# Shaping a minibinder for a TonB C-terminal domain

The target is a TonB C-terminal domain-containing protein from Chondromyces apiculatus.

Target sequence: MVMNNAMTAKDAGSSDRLYSILEVVKSNRDSFRCCFDLYARNNRGAKGRLAFQIKLDPEGKFMEAKIKQDESDITAGEVESCMTDLVKTISWPKSPSGKETLYTHRFDFKPKN

Starting binder: GAEIDRLADELAERISREDLRELVDELEAAVEGKISAQELFDKIQGIGDRMSDRAFKIWVRLRRLLRNRRNVRRLRRRLRAQ

Structure prediction before any mutation:
């Protein structure tokens, strides 16, 4: 018996959506980094993981965003607010499946200075 | 076929051998049903984020061709020959 929860045509379509969102995050990575840099200016030694979760409706409109505290070294509310405001300004692709999108981007911030 | 080989060669020129091995290993697990598409993405997101824009576009195109075991095995064979 084969348990099939693998890459089907339907699963592949889901995967394409995640990569399209990754592409948008990559094109805005300097802006996301800026949120960390602003925090780090007043928080010497700040560094590490930040798992940022974004929820988008089927049209690509913002629903919510948060830092996943259990997966992050950086959990400051001001970083969360900065990144959330950024996400609200970004034009996200529509969901090809017609479903909501739950996406987590895992940053690993190193200090500049 | 031939498109997979070309894109694989182009990608292999632009990312580390270690990252390429990890992409293939996780993709194979996904097509075999061992991990979900979300789990695959979570495991390889860091590699995609580290790619140059050029490499990432190549990877996205290549990945769309790798929706079945036969094509993933073709990719693995191509990369071993290098």
């Amino acid at each position: 018996m084969v348990m099939n929860n693998a890459m089907t045509a339907k699963d592949a379509g889901s995967s394409d959506r995640l990569y399209s969102i990754l592409e948008v995050v990559k094109s805005n990575r300097d802006s996301f980094r800026c949120c960390f840099d602003l925090y780090a200016r007043n928080n010497r030694g700040a560094k590490g993981r930040l798992a940022f979760q974004i929820k988008l409706d089927p049209e690509g409109k913002f629903m919510e965003a948060k830092i996943k505290q259990d997966e992050s070294d950086i959990t400051a509310g001001e970083v969360e607010s900065c990144m959330t405001d950024l996400v609200k300004t970004i034009s996200w692709p529509k969901s090809p499946s017609g479903k909501e999108t739950l996406y987590t981007h895992r940053f690993d911030f190193k200090p500049k200075n | 076929g031939a498109e997979i080989d070309r894109l694989a060669d182009e990608l292999a020129e632009r990312i580390s051998r270690e990252d390429l091995r990890e992409l293939v290993d996780e993709l194979e697990a996904a097509v075999e049903g061992k991990i979900s598409a979300q789990e695959l993405f979570d495991k390889i997101q860091g590699i995609g984020d580290r790619m140059s824009d050029r490499a990432f576009k190549i990877w996205v195109r290549l990945r769309r061709l790798l929706r079945n075991r036969r094509n993933v095995r073709r990719l693995r064979r191509r990369l071993r020959a290098q």

All structures and outcomes here are computed from modelled interfaces, not measured.

## Around the target's Tyr19 and Lys26

What does G48L do in the binder's third helix?

Result: It comes out far ahead in the prediction and becomes the current lead. The starting binder cannot be placed reliably, whereas Leu48 rests against the target's Tyr19 and Leu22, and its backbone hydrogen-bonds to target Lys26. Leucine probably supplies missing hydrophobic surface and may also steady the helix.

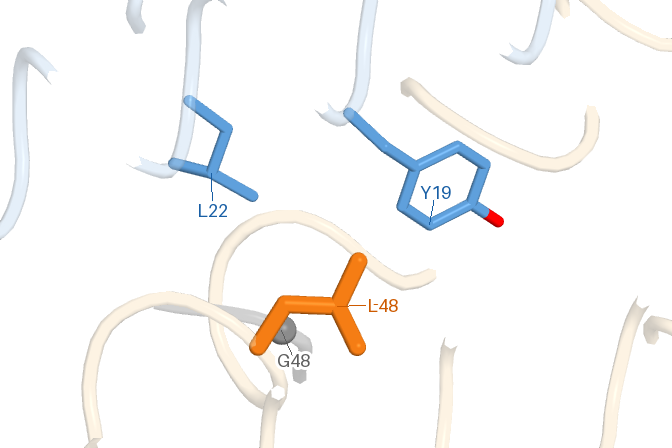
G48L beside target Tyr19 and Leu22, with the old side chain gray, the new one orange and target residues blue. Dashes in these pictures mark polar contacts in a single prediction; the text counts only contacts that most of the models share.

How does E32I, in the second helix, fare?

Result: It ranks lower than the current lead. Binder Glu32 has no consistent partner, and isoleucine only grazes the target's Asn4 and Asn5–Ala6 region at Ala6. Meanwhile, binder Asp49 loses its packing against target His105, so the trade seems poor.

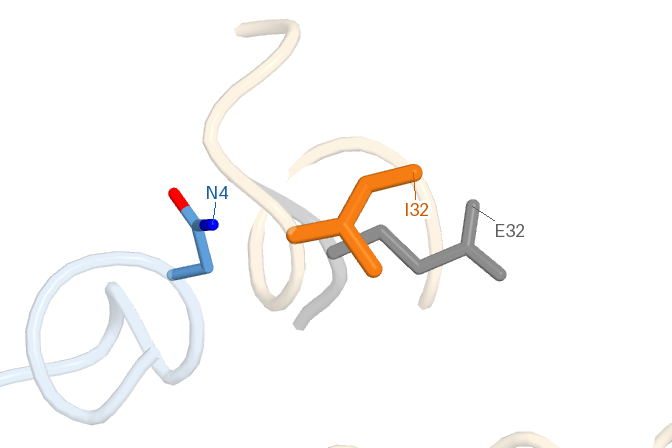
E32I near target Asn4.

What happens with M51S in a loop and R69Q in the fifth helix?

Result: The pair is computed to be very unfavorable, leaving the binder's placement uncertain. Binder Met51 bonds to target Lys26 through its backbone, and binder Arg69 has no lasting contact. Serine has the same backbone, so the contacts do not explain the loss.

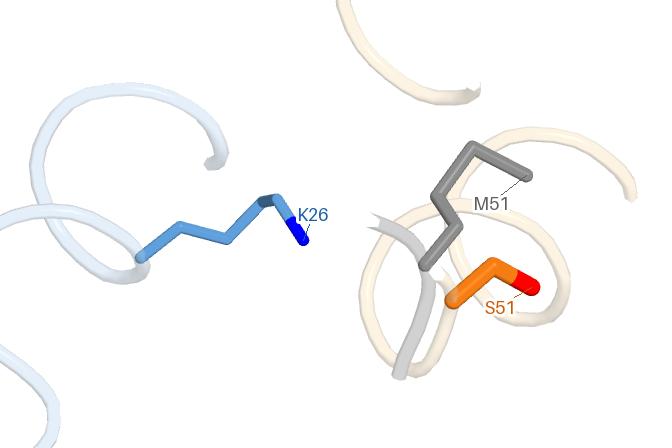
M51S near target Lys26, with the variant overlaid on the earlier pose.

## The fourth helix and its neighbors

What follows from V60F and R63L, both in the fourth helix?

Result: This step comes out behind. Both positions still touch target Tyr19, but leucine cannot reproduce Arg63's hydrogen bond to target Ser15 or salt bridge to target Asp16. Binder Asp49 also stops packing against target His105. The lost polar bonds are a plausible cause, though neither edit is tested alone.

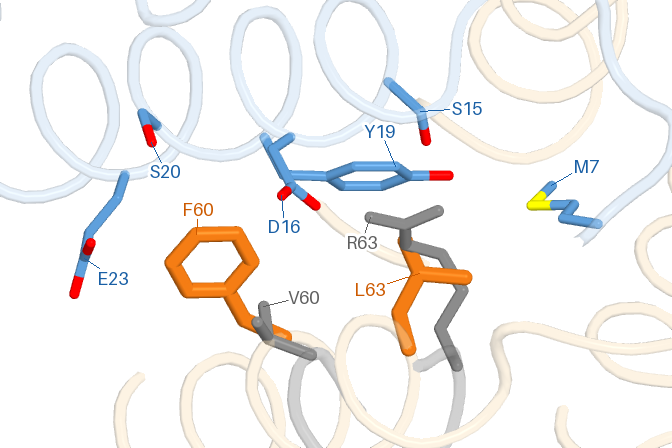
R63L and V60F with target Ser15, Asp16, Tyr19 and Glu23.

And if Q45H in the third helix accompanies R63W?

Result: The design ranks far lower. Binder Gln45 hydrogen-bonds to the target's strand backbone at Thr104 and Arg106, while histidine bonds to target His105 instead. Binder Trp63 covers target Ser15, Asp16 and Tyr19 without arginine's polar bonds. New packing, including binder Arg67 against target Met7, apparently cannot compensate.

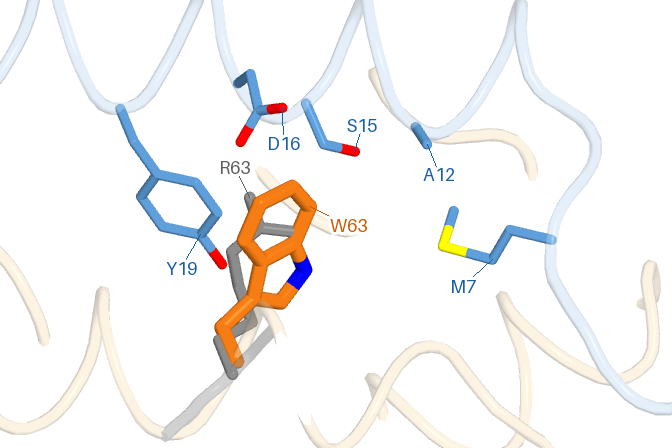
R63W with target Ser15, Asp16 and Tyr19.

## The target's hydrophobic patch

How do V31Q in the second helix and F41Y in the third compare with the current lead?

Result: They fall far behind in the prediction, with no dependable binding arrangement. Binder Val31 only skims the target, but binder Phe41 nestles among target Leu18, Tyr19, Leu22 and Tyr103. Burying a hydroxyl there may be costly, although V31Q could contribute.

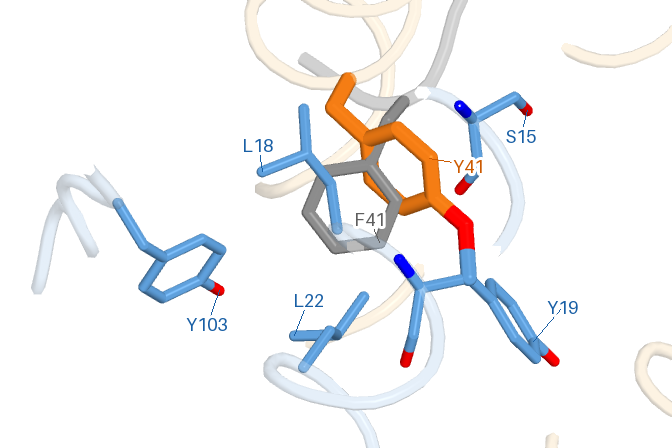
F41Y among target Leu18, Tyr19, Leu22 and Tyr103.

What about F41M with F56H in the fourth helix?

Result: This pair is computed to be strongly unfavorable, and its position on the target is unresolved. In the current lead, Phe56 lies against target Tyr19, Leu22, Glu23 and Lys26. Flexible methionine and smaller, more polar histidine probably cover the patch less well than the phenyl rings.

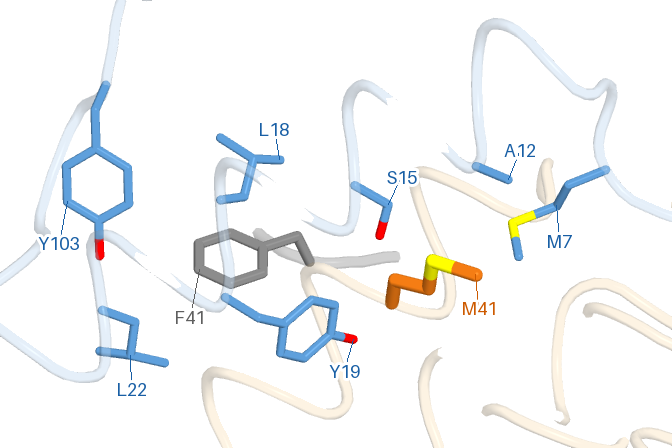
F41M overlaid on the earlier pose, near target Leu18, Tyr19, Leu22 and Tyr103.

## The third helix and the target's strand

Where do D49R in the third helix and K57N in the fourth leave the design?

Result: It ranks far lower and cannot be placed with confidence. Binder Asp49 forms a salt bridge with target Arg29 and a hydrogen bond with target His105, so arginine may introduce repulsion. Binder Lys57 only brushes target Glu23, but its share of the loss is unknown.

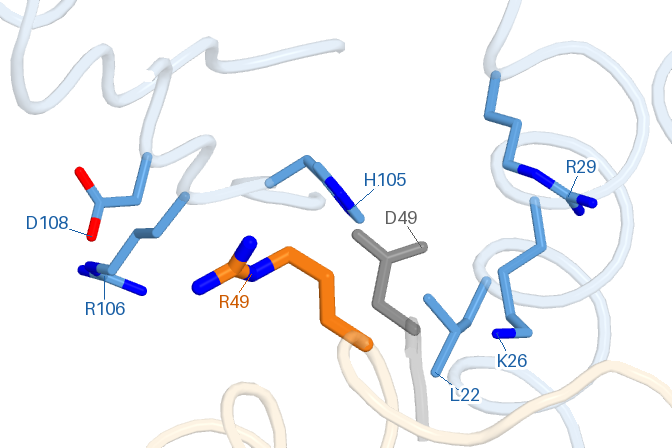
D49R near target Lys26, Arg29 and His105.

What is the effect of E32H with Q45P?

Result: The step comes out far behind, without a trustworthy pose. Proline cannot make binder Gln45's bonds to the target strand and tends to disrupt helices. That seems a likelier cause than the edit at peripheral position 32.

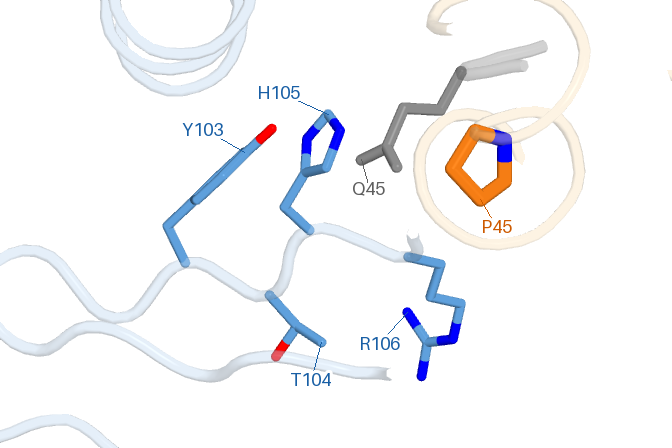
Q45P beside target Tyr103, Thr104, His105 and Arg106.

How does the binder respond to D49P and V60K?

Result: The prediction is very unfavorable, and no clear placement emerges. Proline removes the charge that pairs with target Arg29 and may distort the helix. Lysine introduces a charge where binder Val60 meets target Tyr19. Either could matter.

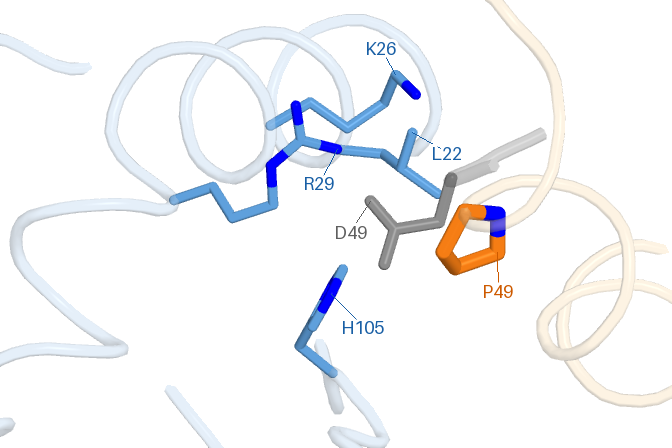
D49P near target Lys26, Arg29 and His105.

What if the neighboring edits L48V and D49Q come together?

Result: They rank far lower. Binder Val48 still touches target Tyr19 and Leu22 but loses the backbone bond to target Lys26. Binder Gln49 keeps its bond to target His105 and reaches the backbone of target Arg106, while giving up target Arg29. The shorter valine may fill its site less well, but the effects cannot be separated.

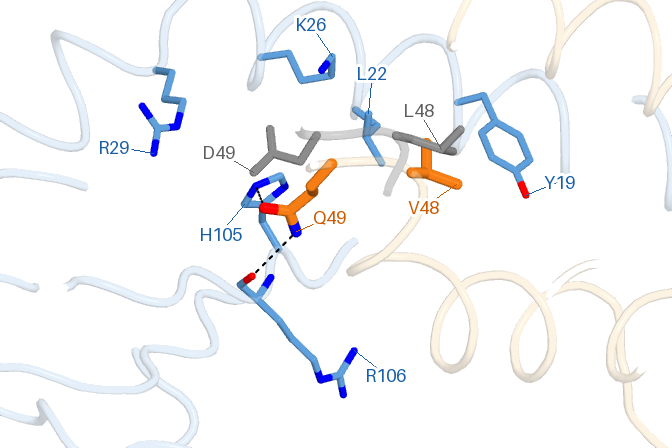
L48V and D49Q with target Tyr19, Leu22, Arg29 and His105.

What do Q38E and D49T, both in the third helix, bring?

Result: The pair comes out ahead and joins G48L in the current lead. Binder Glu38 lightly touches target Ser14, Ser15 and Leu18, where glutamine brushes only the last. Binder Thr49 keeps the backbone bond to target Lys26 and contact with target His105, but no salt bridge. Binder Arg63 settles against target Asp16 as binder Val60 leaves target Tyr19. These contacts offer no clear reason for the gain.

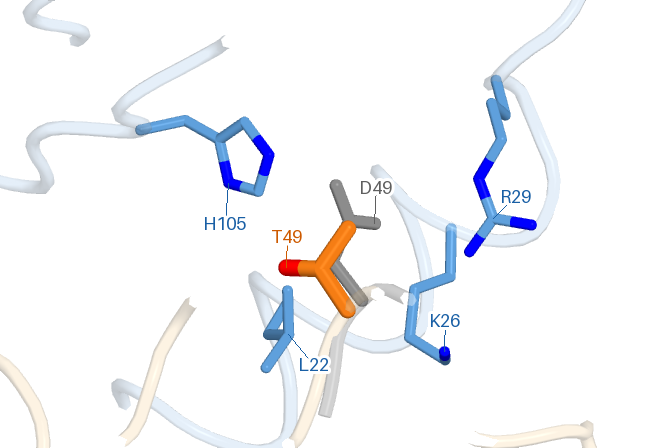
D49T near target Lys26, Arg29 and His105.

Does T49N change the picture?

Result: It ranks about level, so threonine stays. Binder Asn49 retains the backbone bond to target Lys26 and adds a bond to the backbone of target Arg106, while binder Gln45 loses packing against target His105. The changes may cancel.

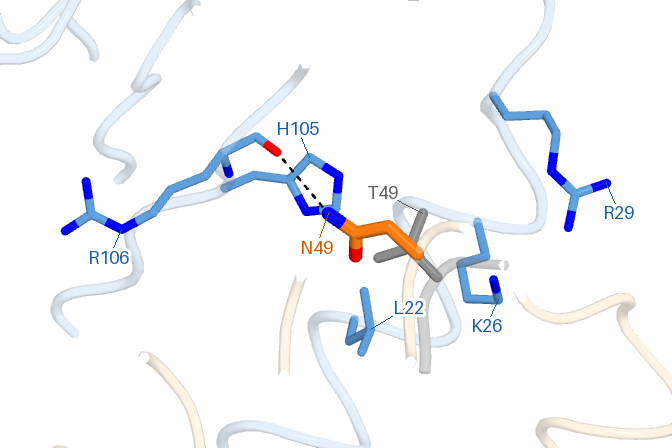
T49N near target Lys26, His105 and Arg106.

## The target's N-terminal segment

What comes of A37I, early in the third helix?

Result: It is computed to be highly unfavorable, and the pose becomes unreliable. Binder Ala37 sits against target Asp11. A bulky, branched side chain probably lacks room there.

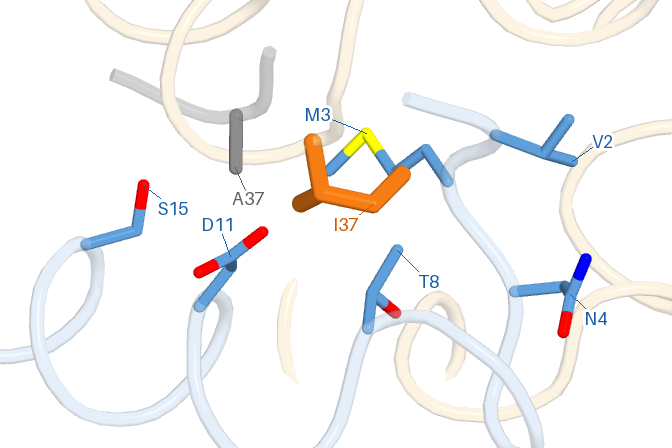
A37I overlaid on the earlier pose, near target Thr8, Asp11 and Ser15.

How do L27Q in the second helix and R69L in the fifth perform?

Result: They rank higher, and both enter the current lead. Neither old residue has a steady target partner. Now binder Gln27 grazes target Met7, and binder Leu69 leans on target Asn5, with a hydrogen bond between their backbones. Binder Arg67 gains a similar bond with target Met7, and binder Val31 meets target Ala6. A closer fit to this loop may explain the pair's advantage.

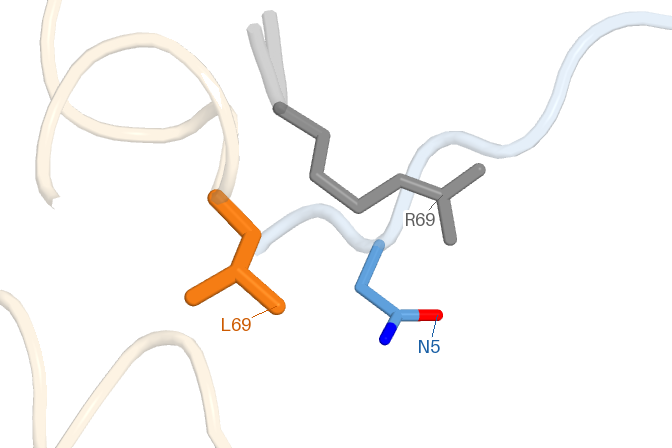
R69L beside target Asn5, with the old binder overlaid on the new pose.

## Around the target's Arg106 and Glu23

What happens with D42R in the third helix and K57Y in the fourth?

Result: The design comes out far behind the current lead, where Asp42 and Lys57 form salt bridges with target Arg106 and Glu23, respectively. Binder Arg42 instead faces a like charge, and binder Tyr57 finds no consistent partner. Binder Gln45 trades a bond to target His105 for one to target Tyr103, and the recent gains at binder Val31 and Arg67 disappear. Poorer charge matching is a likely cause.

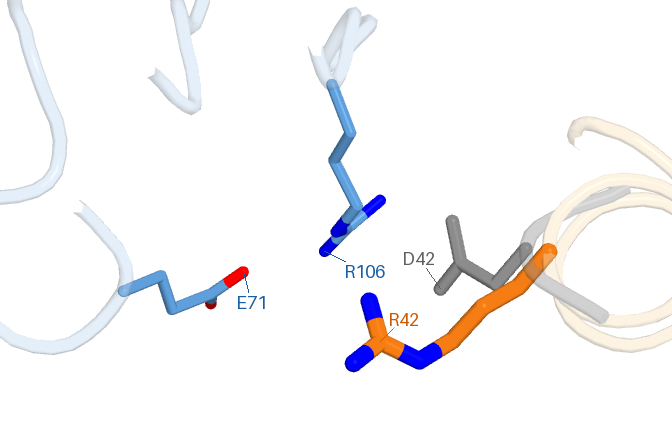
D42R near target Glu71 and Arg106.

## What this target wants from a binder

The best design carries L27Q, Q38E, G48L, D49T and R69L. It ranks far above the start, with a confidently predicted interface.

Final binder: GAEIDRLADELAERISREDLRELVDEQEAAVEGKISAEELFDKIQGILTRMSDRAFKIWVRLRRLLRNLRNVRRLRRRLRAQ

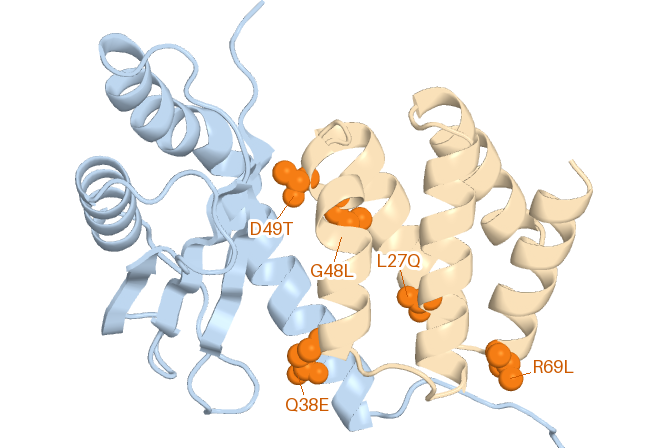
The final complex, with the target pale blue, the binder pale orange and side chains that differ from the start as orange spheres.

The predictions favor a hydrophobic center of binder Phe41, Leu48 and Phe56 around target Tyr19 and Leu22, with binder Trp59 also bonding to that tyrosine. Leucine at 48 is the only gain traced to a single edit.

Around this center, they favor matched polar partners: binder Gln45 for the target's strand backbone, and binder Asp42, Lys57 and Arg63 for target Arg106, Glu23 and Asp16, respectively. These preferences rest on paired edits. Binder position 49 accepts small, neutral threonine or asparagine, and in the final model binder Asp53 pairs with target Arg29. Binder Gln27 and Leu69 are favored together, alongside backbone bonds to the target's N-terminal loop.

The predictions argue against bulk at binder position 37. Less directly, they discourage proline in the third helix, replacing the central phenylalanines, and positive charges facing the target's arginines.